Target, a thiamine-binding protein domain-containing protein from the Bacteroidota/Chlorobiota group: MDEKVISAEVSFIPIETNNYFEDVNEVLQIIKNAGIQYEINSFSTIVFGEKTKVFGLLRTIFDAMDVNSKFILVAKISNTCGCKIKN

Starting binder, a nanobody (VHH) numbered sequentially along its chain: QVQLVESGGGSVQAGGSLRLSCAASGRTVSSYYMAWFRQAPGKERENVAVILLKSGLTYYAESVKGRFTISRDNAKNTVYLQMNSLKPEDTAVYYCAATKLLIDSDYRPEDYDYWGQGTQVTVSS

In silico complex, binder last:
């Protein structure tokens, strides 16, 4: 009973911080633990997965980082995926 | 440099509970990505649970999800592993591990810089 696979390009942009790497690293671990396919690049991370998991991931990133940091979370979301699901 | 010492291991019957402690010294646990690993005889060391540095989010191996809980107490500088509904398969040496940075990590042993000596957990039928 699988939902439609969608994609999102996610950029997490810490603001007013002295340690960008620590904040970005935490978000990357959250993405990695979401149980969906992802590809990390120099500017963003692309995720591919079931709609509920992708939107749930965005909410999780926001709520998790909202506690102790300031940031901008940018997402481009598509209802399509031109990807291989695995790896 | 942080030093880690595990405690709380022992023998219990299947269905029982144990709480492992990992006391840190030299540095605070809140400055590290902390994890529990275990190694059964003849098997490779495997990740059991992790707690993320900033968010405090926790993640578990499928084999222990719903039964084990990782937590940390910054005031006591200690990380815990609460193990409930223990099974004979959970028999292993349990290790506490720490690192400052996780990049693209699958929580493999090589991702962690600091290790405790381990504590034995034995679960009998």
């Amino acid at each position: 009973m699988d939902e439609k696979v969608i994609s999102a390009e996610v950029s997490f942009i810490p603001i007013e911080t002295n340690n960008y790497f620590e904040d970005v690293n935490e978000v990357l671990q959250i993405i990695k633990n979401a149980g969906i396919q992802y590809e990390i690049n120099s500017f963003s991370t692309i995720v591919f997965g079931e709609k509920t998991k992708v939107f749930g991931l965005l909410r999780t990133i926001f709520d998790a980082m909202d506690v102790n940091s300031k940031f901008i979370l940018v997402a481009k979301i598509s209802n399509t995926c031109g990807c291989k699901i695995k790896n | 440099q942080v030093q880690l010492v595990e405690s709380g291991g022992g023998s219990v019957q299947a269905g029982g509970s144990l709480r492992l402690s990992c006391a840190a010294s030299g540095r605070t646990v809140s400055s590290y990505y902390m994890a529990w690993f275990r190694q059964a005889p003849g098997k490779e060391r495997e990740n059991v649970a992790v707690i993320l540095l900033k968010s405090g989010l926790t993640y578990y191996a499928e084999s222990v999800k719903g039964r084990f809980t990782i937590s940390r107490d910054n005031a006591k500088n200690t990380v815990y592993l609460q193990m409930n509904s223990l099974k004979p398969e959970d028999t292993a040496v349990y290790y506490c591990a720490a690192t400052k940075l996780l990049i693209d990590s699958d929580y493999r042993p090589e991702d962690y810089d600091y290790w405790g000596q381990g504590t034995q957990v034995t679960v009998s039928s």

The site is mostly helical. It includes the target's acidic E22, D23 and E26, polar N25, Q29 and N33, basic K32, and nonpolar F21, I30, A64 and M65. All structures and binding effects here are computed, and would take experiments to confirm. Each step is compared with the parent sequence, the best design so far.

## Step 1: L57F

Is binding tighter or looser after L57F?

Prediction: Looser. In CDR2, L57 rests against the target's I30 and A64. With phenylalanine, the complex cannot be modelled reliably. The ring is also hydrophobic, so its size or shape is probably the obstacle. The parent sequence stays.

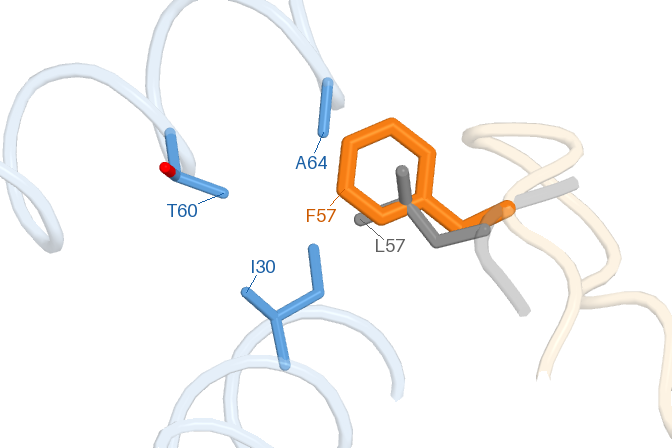
L57F beside the target's I30, T60 and A64, with the old side chain gray, the new one orange and target residues blue. Here and below, any dashes link polar atoms that lie close in one sampled model; some don't hold up in repeat predictions, and the text doesn't count them.

## Step 2: L52I and S55L

Would the variant with L52I and S55L be expected to keep, gain or lose binding?

Prediction: Likely to lose a great deal. In CDR2, L52 lies against the target's E26 and Q29, while S55 hydrogen-bonds to E26 through side chain and backbone. The variant has no dependable binding pose. Losing the serine hydroxyl may matter, as may isoleucine's different branching. Neither substitution is kept.

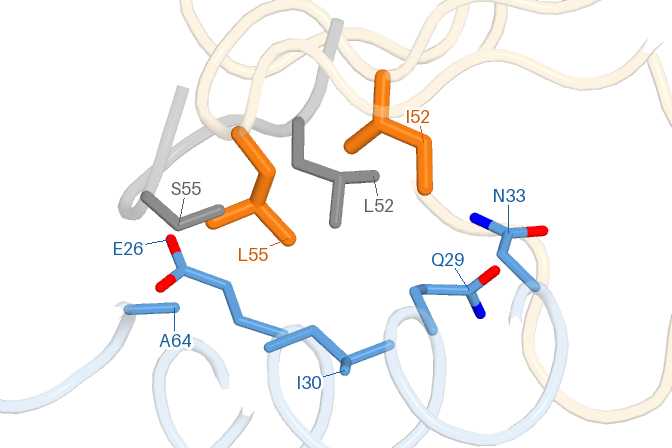
L52I and S55L near the target's E26, Q29, I30 and A64.

## Step 3: L57T and Y107V

How do L57T and Y107V change binding?

Prediction: They erode it severely. L57 covers the target's I30 and A64, and Y107 in CDR3 hydrogen-bonds to the target's Q29 and N33. No trustworthy pose emerges. Threonine may be too short and polar for the patch leucine covers, but the two effects cannot be separated. Both are dropped.

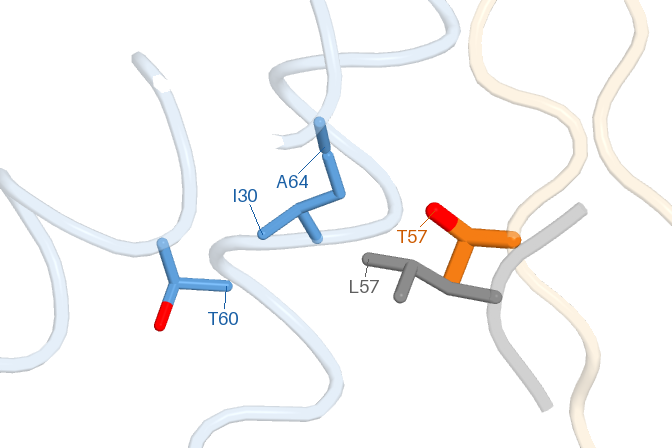
L57T near the target's I30, T60 and A64.

## Step 4: L52P and D104N

Are L52P and D104N likely to reinforce the interaction?

Prediction: No, it is likely much undermined. L52 meets the target's E26 and Q29, while D104 in CDR3 hydrogen-bonds to the target's K32 and Y38. The variant's placement is uncertain. Proline could distort CDR2, and asparagine removes a negative charge near a lysine. The parent sequence stands.

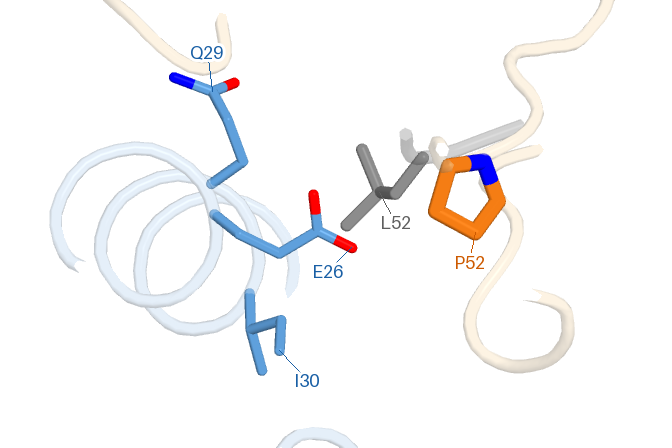
L52P laid onto the parent's pose, with the target's E26, Q29 and I30.

## Step 5: Y33W and Y59R

What's the verdict on Y33W and Y59R?

Prediction: Unfavourable, with much weaker binding. The binder's Y33, in CDR1, hydrogen-bonds to the target's E26, and Y59 in CDR2 leans on the target's N33. No reliable complex results. Tryptophan is bulkier and lacks the hydroxyl, while arginine swaps a ring for a flexible charge. Either could be responsible, and both are discarded.

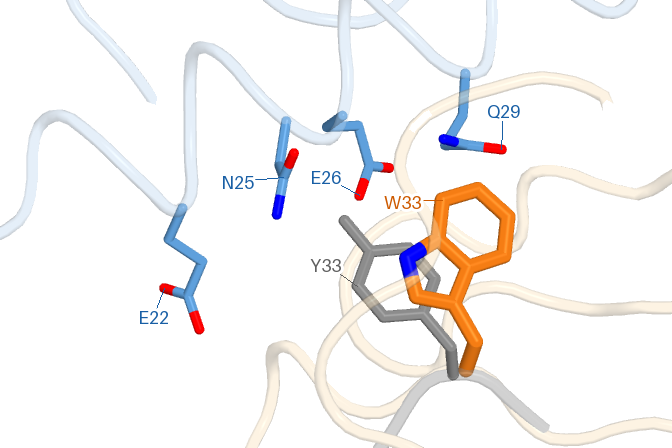
Y33W laid onto the parent's pose, with the target's E22, N25, E26 and Q29.

## Step 6: I103Y and Y107S

Do I103Y and Y107S tighten or loosen binding?

Prediction: Neither, really. In CDR3, I103 only grazes the target's N25 and Q29, whereas Y103 makes a backbone hydrogen bond to the target's K32. S107 gives up tyrosine's bonds to the target's Q29 and N33. Gains may offset losses, or Y107 may contribute little. The parent sequence is retained.

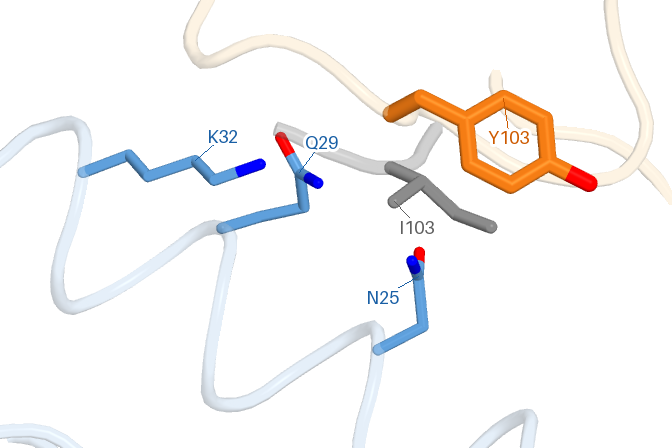
I103Y with the target's N25, Q29 and K32.

## Step 7: L53Y and L101I

Should L53Y with L101I keep, gain or lose binding?

Prediction: Likely to gain. In CDR2, L53's backbone bond to the target's E26 gives way to a hydrogen bond from Y53 to the target's E22. In CDR3, L101 touches the target's N25, while I101 reaches its F21. A hydroxyl suits a carboxylate and isoleucine suits an aromatic ring, so either may help. Both enter the parent sequence.

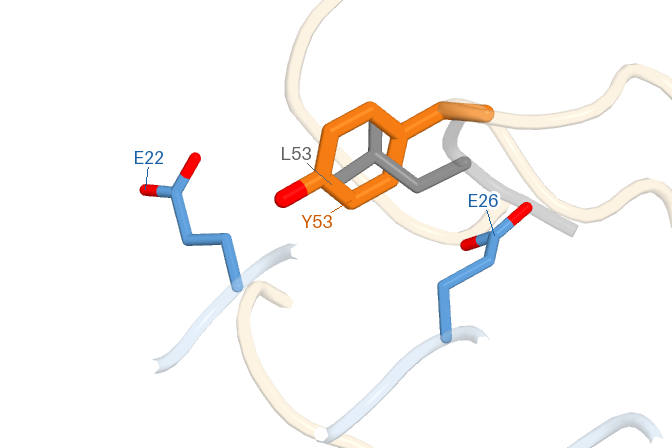
L53Y with the target's E22 and E26.

## Step 8: Y53P

What does Y53P do to binding?

Prediction: It boosts binding. Proline forfeits the hydrogen bond to the target's E22 and nestles against its E26. The binder's Y33 shifts its bond to the backbone of E26 and meets the target's Q29. The binder's K54 loses its salt bridge to E22 but reaches the target's N68. Proline may stiffen CDR2 in a shape that fits the site, and it is carried forward.

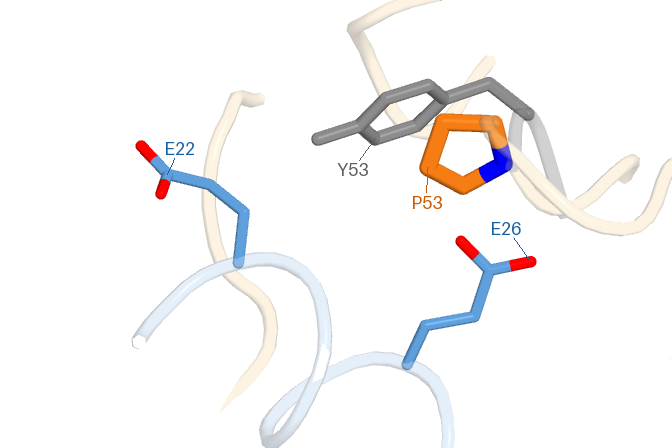
Y53P with the target's E22 and E26.

## Step 9: K54R, S55Y, G56E and Y59H

Is the interaction likely to be reinforced by K54R, S55Y, G56E and Y59H?

Prediction: No, likely undermined, and heavily. In CDR2, K54 forms a salt bridge with the target's D23, S55 bonds to its E26, G56 skims E26, and Y59 rests on its N33. The variant cannot be placed with confidence. Crowding at 55 and an added acid near E26 are plausible causes, though neither is isolated. None is kept.

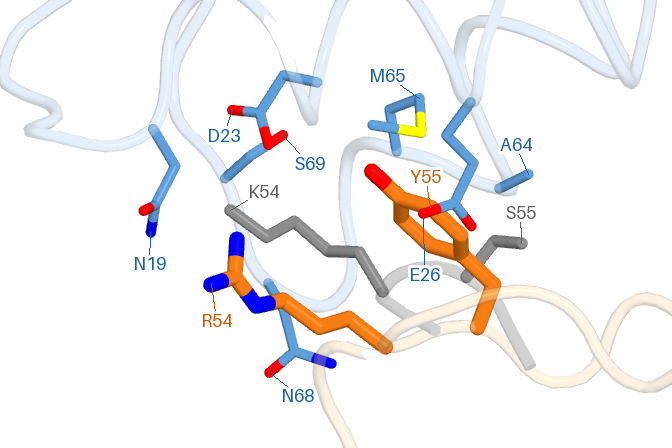
K54R and S55Y laid onto the parent's pose, with the target's D23, E26, A64, M65 and N68.

## Step 10: L102V

What's the verdict on L102V?

Prediction: Neutral, with binding about unchanged. Both residues at this CDR3 position lie against the target's Q29 and make backbone hydrogen bonds to its N25 and Q29. Such bonds need no particular side chain, which may explain the tolerance. The parent sequence keeps leucine.

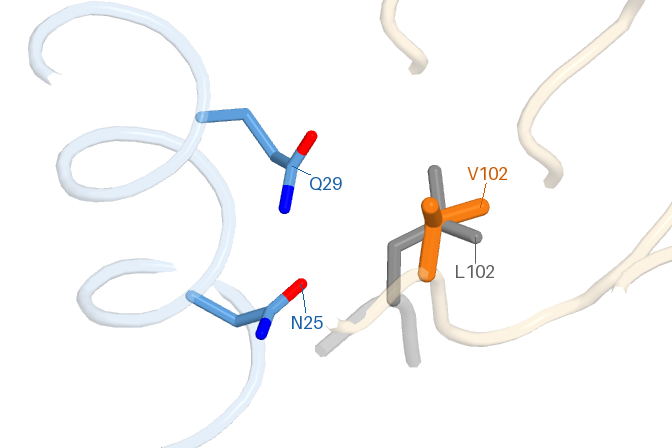
L102V with the target's N25 and Q29.

## Step 11: L52S and Y107E

Tighter or looser binding after L52S and Y107E?

Prediction: Looser. L52 fits against the target's E26 and Q29, but serine scarcely reaches E26. E107 only brushes the target's N33, losing tyrosine's hydrogen bond. Since step 6 tolerates losing Y107, lost packing at 52 seems the likelier cause, though the new charge could contribute. Both are dropped.

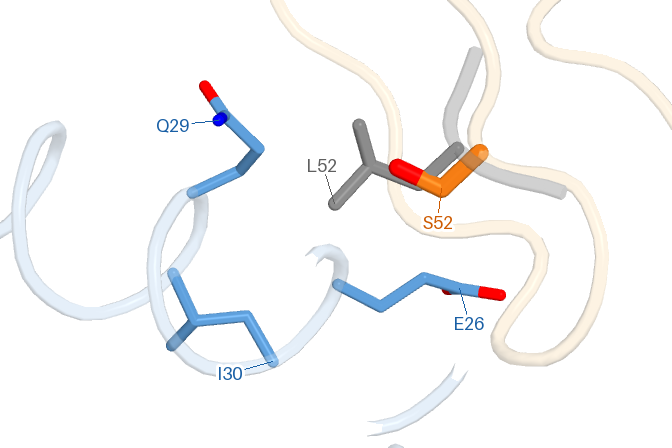
L52S with the target's E26, Q29 and I30.

## Step 12: I101Y

Is the I101Y variant expected to keep, gain or lose binding?

Prediction: Likely to keep it. Isoleucine and tyrosine both sit against the target's F21, E22 and N25. There appears to be room for a ring, but it finds no new partner. I101 remains.

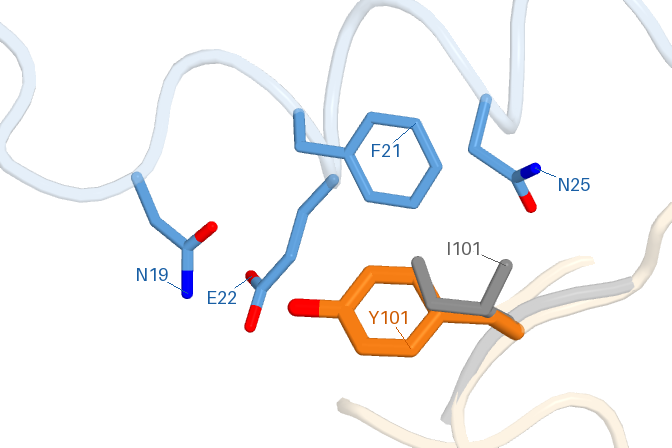
I101Y with the target's F21, E22 and N25.

## Step 13: T99V and Y107N

How is binding affected by T99V and Y107N?

Prediction: They boost it. Neither threonine nor valine at 99, in CDR3, touches the target consistently, and N107 loses tyrosine's contact with the target's N33. The binder's Y33 gains packing against the target's N25. The contacts do not readily explain the improvement, which may come indirectly from loop shape. Both substitutions are carried forward.

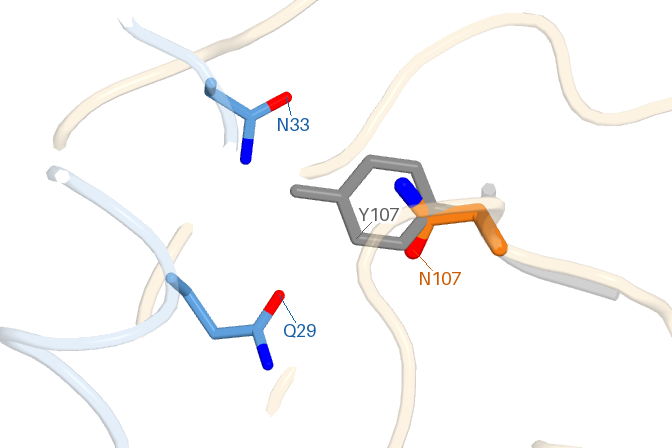
Y107N with the target's Q29 and N33.

## Step 14: L102V, I103R, D106F and N107S

Are L102V, I103R, D106F and N107S likely to reinforce the interaction?

Prediction: Yes, likely reinforced. In this parent D106 has no lasting target contact, whereas F106 lies across the target's Q29 and N33. V102 keeps a backbone bond to the target's N25 but loses the one to Q29. R103 loses isoleucine's backbone bond to the target's K32, and 107 stays disengaged.

Meanwhile the binder's D104 gains backbone bonds to Q29 and K32, and L52 reaches the target's I30. CDR3 may be settling better along the helix, but no single substitution can take the credit. All four join the parent sequence.

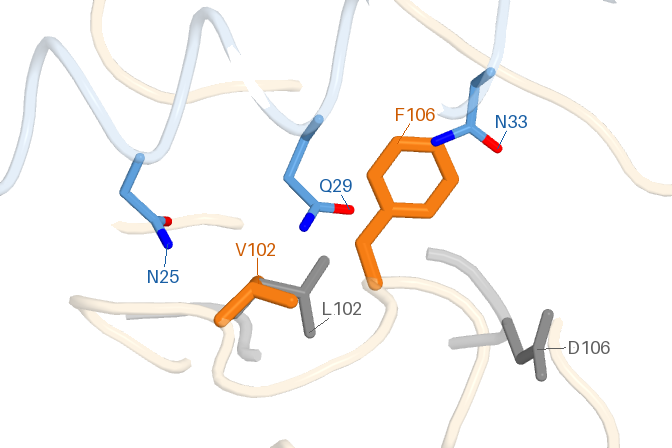
L102V and D106F with the target's N25, Q29 and N33.

## Step 15: F106S

What's the verdict on F106S?

Prediction: Neutral, with much the same binding. Serine loses the ring's contact with the target's N33, but still touches its Q29 and adds a backbone hydrogen bond there. The ring therefore seems unnecessary for holding the previous gain. F106 stays in the parent sequence.

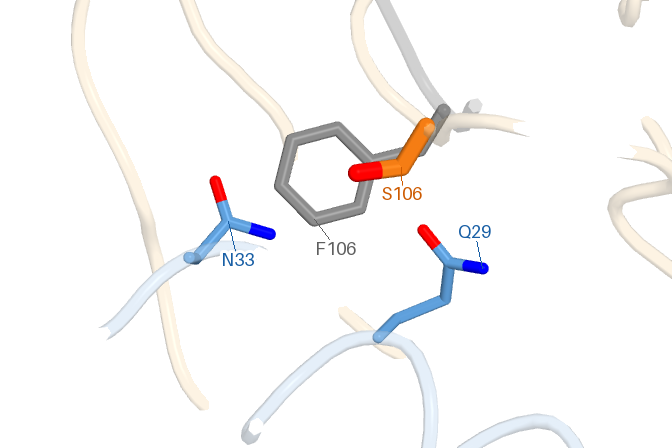
F106S with the target's Q29 and N33.

## Step 16: S55D

Does S55D make binding tighter or looser?

Prediction: Far looser. S55 hydrogen-bonds to the target's E26 and sits against its A64. With aspartate, no credible pose is found. A hydroxyl can donate a hydrogen bond to glutamate, whereas another carboxylate would probably repel it. Serine is retained.

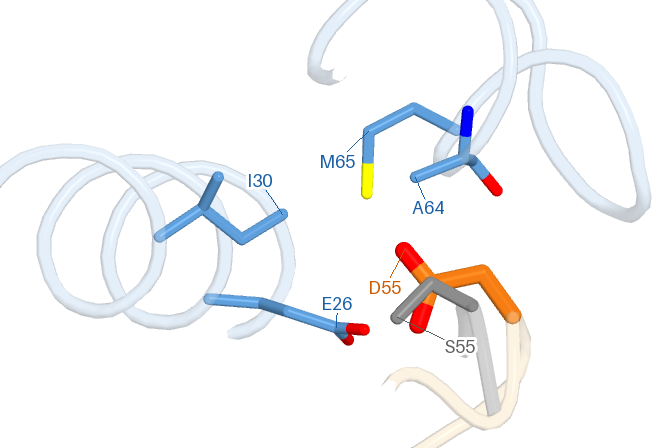
S55D laid onto the parent's pose, with the target's E26, I30, A64 and M65.

## Step 17: S55P and F106L

Would S55P with F106L keep, gain or lose binding?

Prediction: Likely to lose much of it. P55 gives up serine's bonds to the target's E26 and touches its V67 instead, while the binder's K54 loses the target's N68. L106 still meets the target's Q29 but not its N33. Proline has neither a hydroxyl nor a backbone NH, and 106 tolerates serine, so S55P is the likelier cause. Neither is kept.

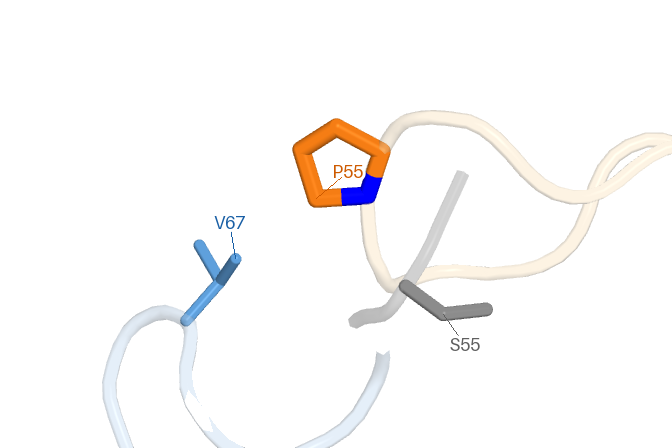
S55P with the target's V67, the parent binder laid onto the variant's pose.

## Step 18: Y33Q

Briefly, how does Y33Q change binding?

Prediction: It erodes binding sharply. The binder's Y33 hydrogen-bonds to the target's N25 and to the backbone of N25 and E26, and packs against N25 and Q29. Glutamine only grazes Q29. Polarity alone seems insufficient without a rigid ring to position the hydroxyl and cover the helix. Tyrosine stays.

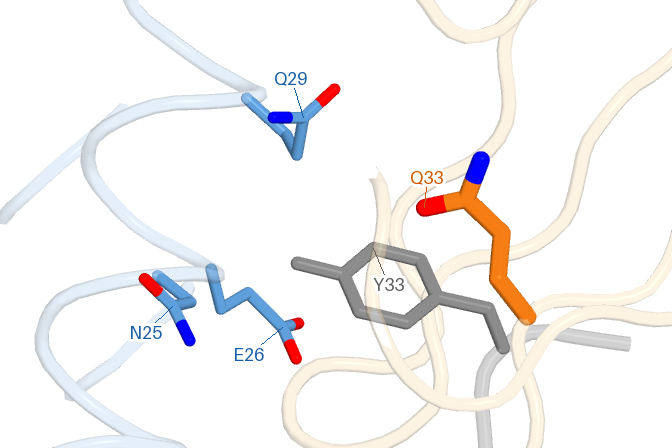
Y33Q with the target's N25, E26 and Q29.

## Step 19: K54F and K100N

Is the interaction likely to be reinforced by K54F and K100N?

Prediction: No, likely undermined. F54 keeps lysine's backbone bond to the target's E26 and its contact with M65, but loses the salt bridge to the target's D23 and contacts with N68 and S69. In CDR3, K100 lies against the target's E22, which asparagine hardly reaches. Both substitutions remove positive charge beside an acidic patch, so either may contribute. Both are dropped.

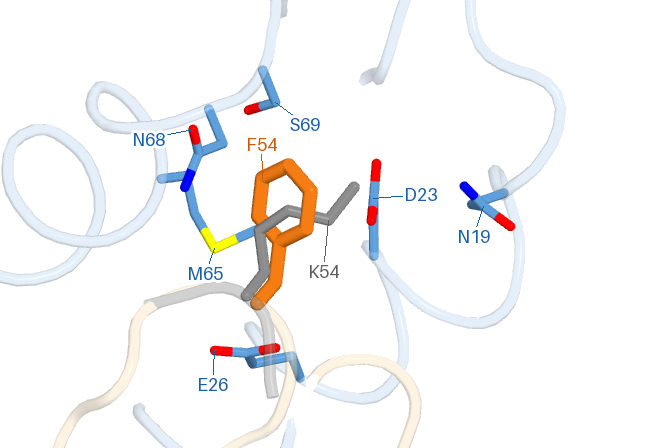
K54F with the target's D23, E26, M65, N68 and S69.

## The overall best design

The best design comes from step 14 and carries L53P, T99V, L101I, L102V, I103R, D106F and Y107S. It is predicted to bind far better than the starting nanobody, with a confidently modelled interface.

Final sequence: QVQLVESGGGSVQAGGSLRLSCAASGRTVSSYYMAWFRQAPGKERENVAVILPKSGLTYYAESVKGRFTISRDNAKNTVYLQMNSLKPEDTAVYYCAAVKIVRDSFSRPEDYDYWGQGTQVTVSS

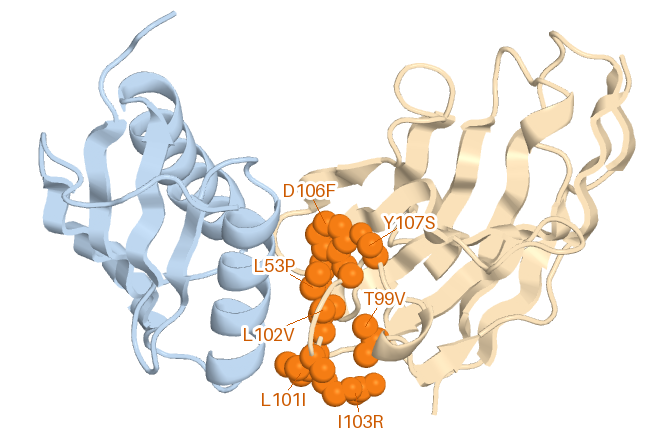
The whole final complex, with the target pale blue, the binder pale orange and side chains that differ from the start as orange spheres.

## What does this target want from a binder?

The predictions favor an interface centred on the target's helix around N25, E26 and Q29. The clearest preferences are tyrosine at binder position 33, to bond with and cover that helix, and serine at 55, a small neutral hydrogen-bond donor for E26. Proline is favored at 53, and leucine over phenylalanine at 57, against the target's I30 and A64.

Combined substitutions suggest, less firmly, keeping the binder's L52 for packing, Y59 against the target's N33, and K54 and K100 beside the target's acidic D23 and E22.

CDR3 appears more forgiving, perhaps because the binder's 102 and 104 bond through their backbones. Isoleucine or tyrosine serves at 101, leucine or valine at 102, and phenylalanine or serine at 106, while 107 need not touch the target.

The predictions argue against an acid at 55 and against trading the ring at 33 for glutamine. Bulk or proline at 55, other residues at 52 and loss of the two lysines also look risky, though each is tested only alongside other substitutions.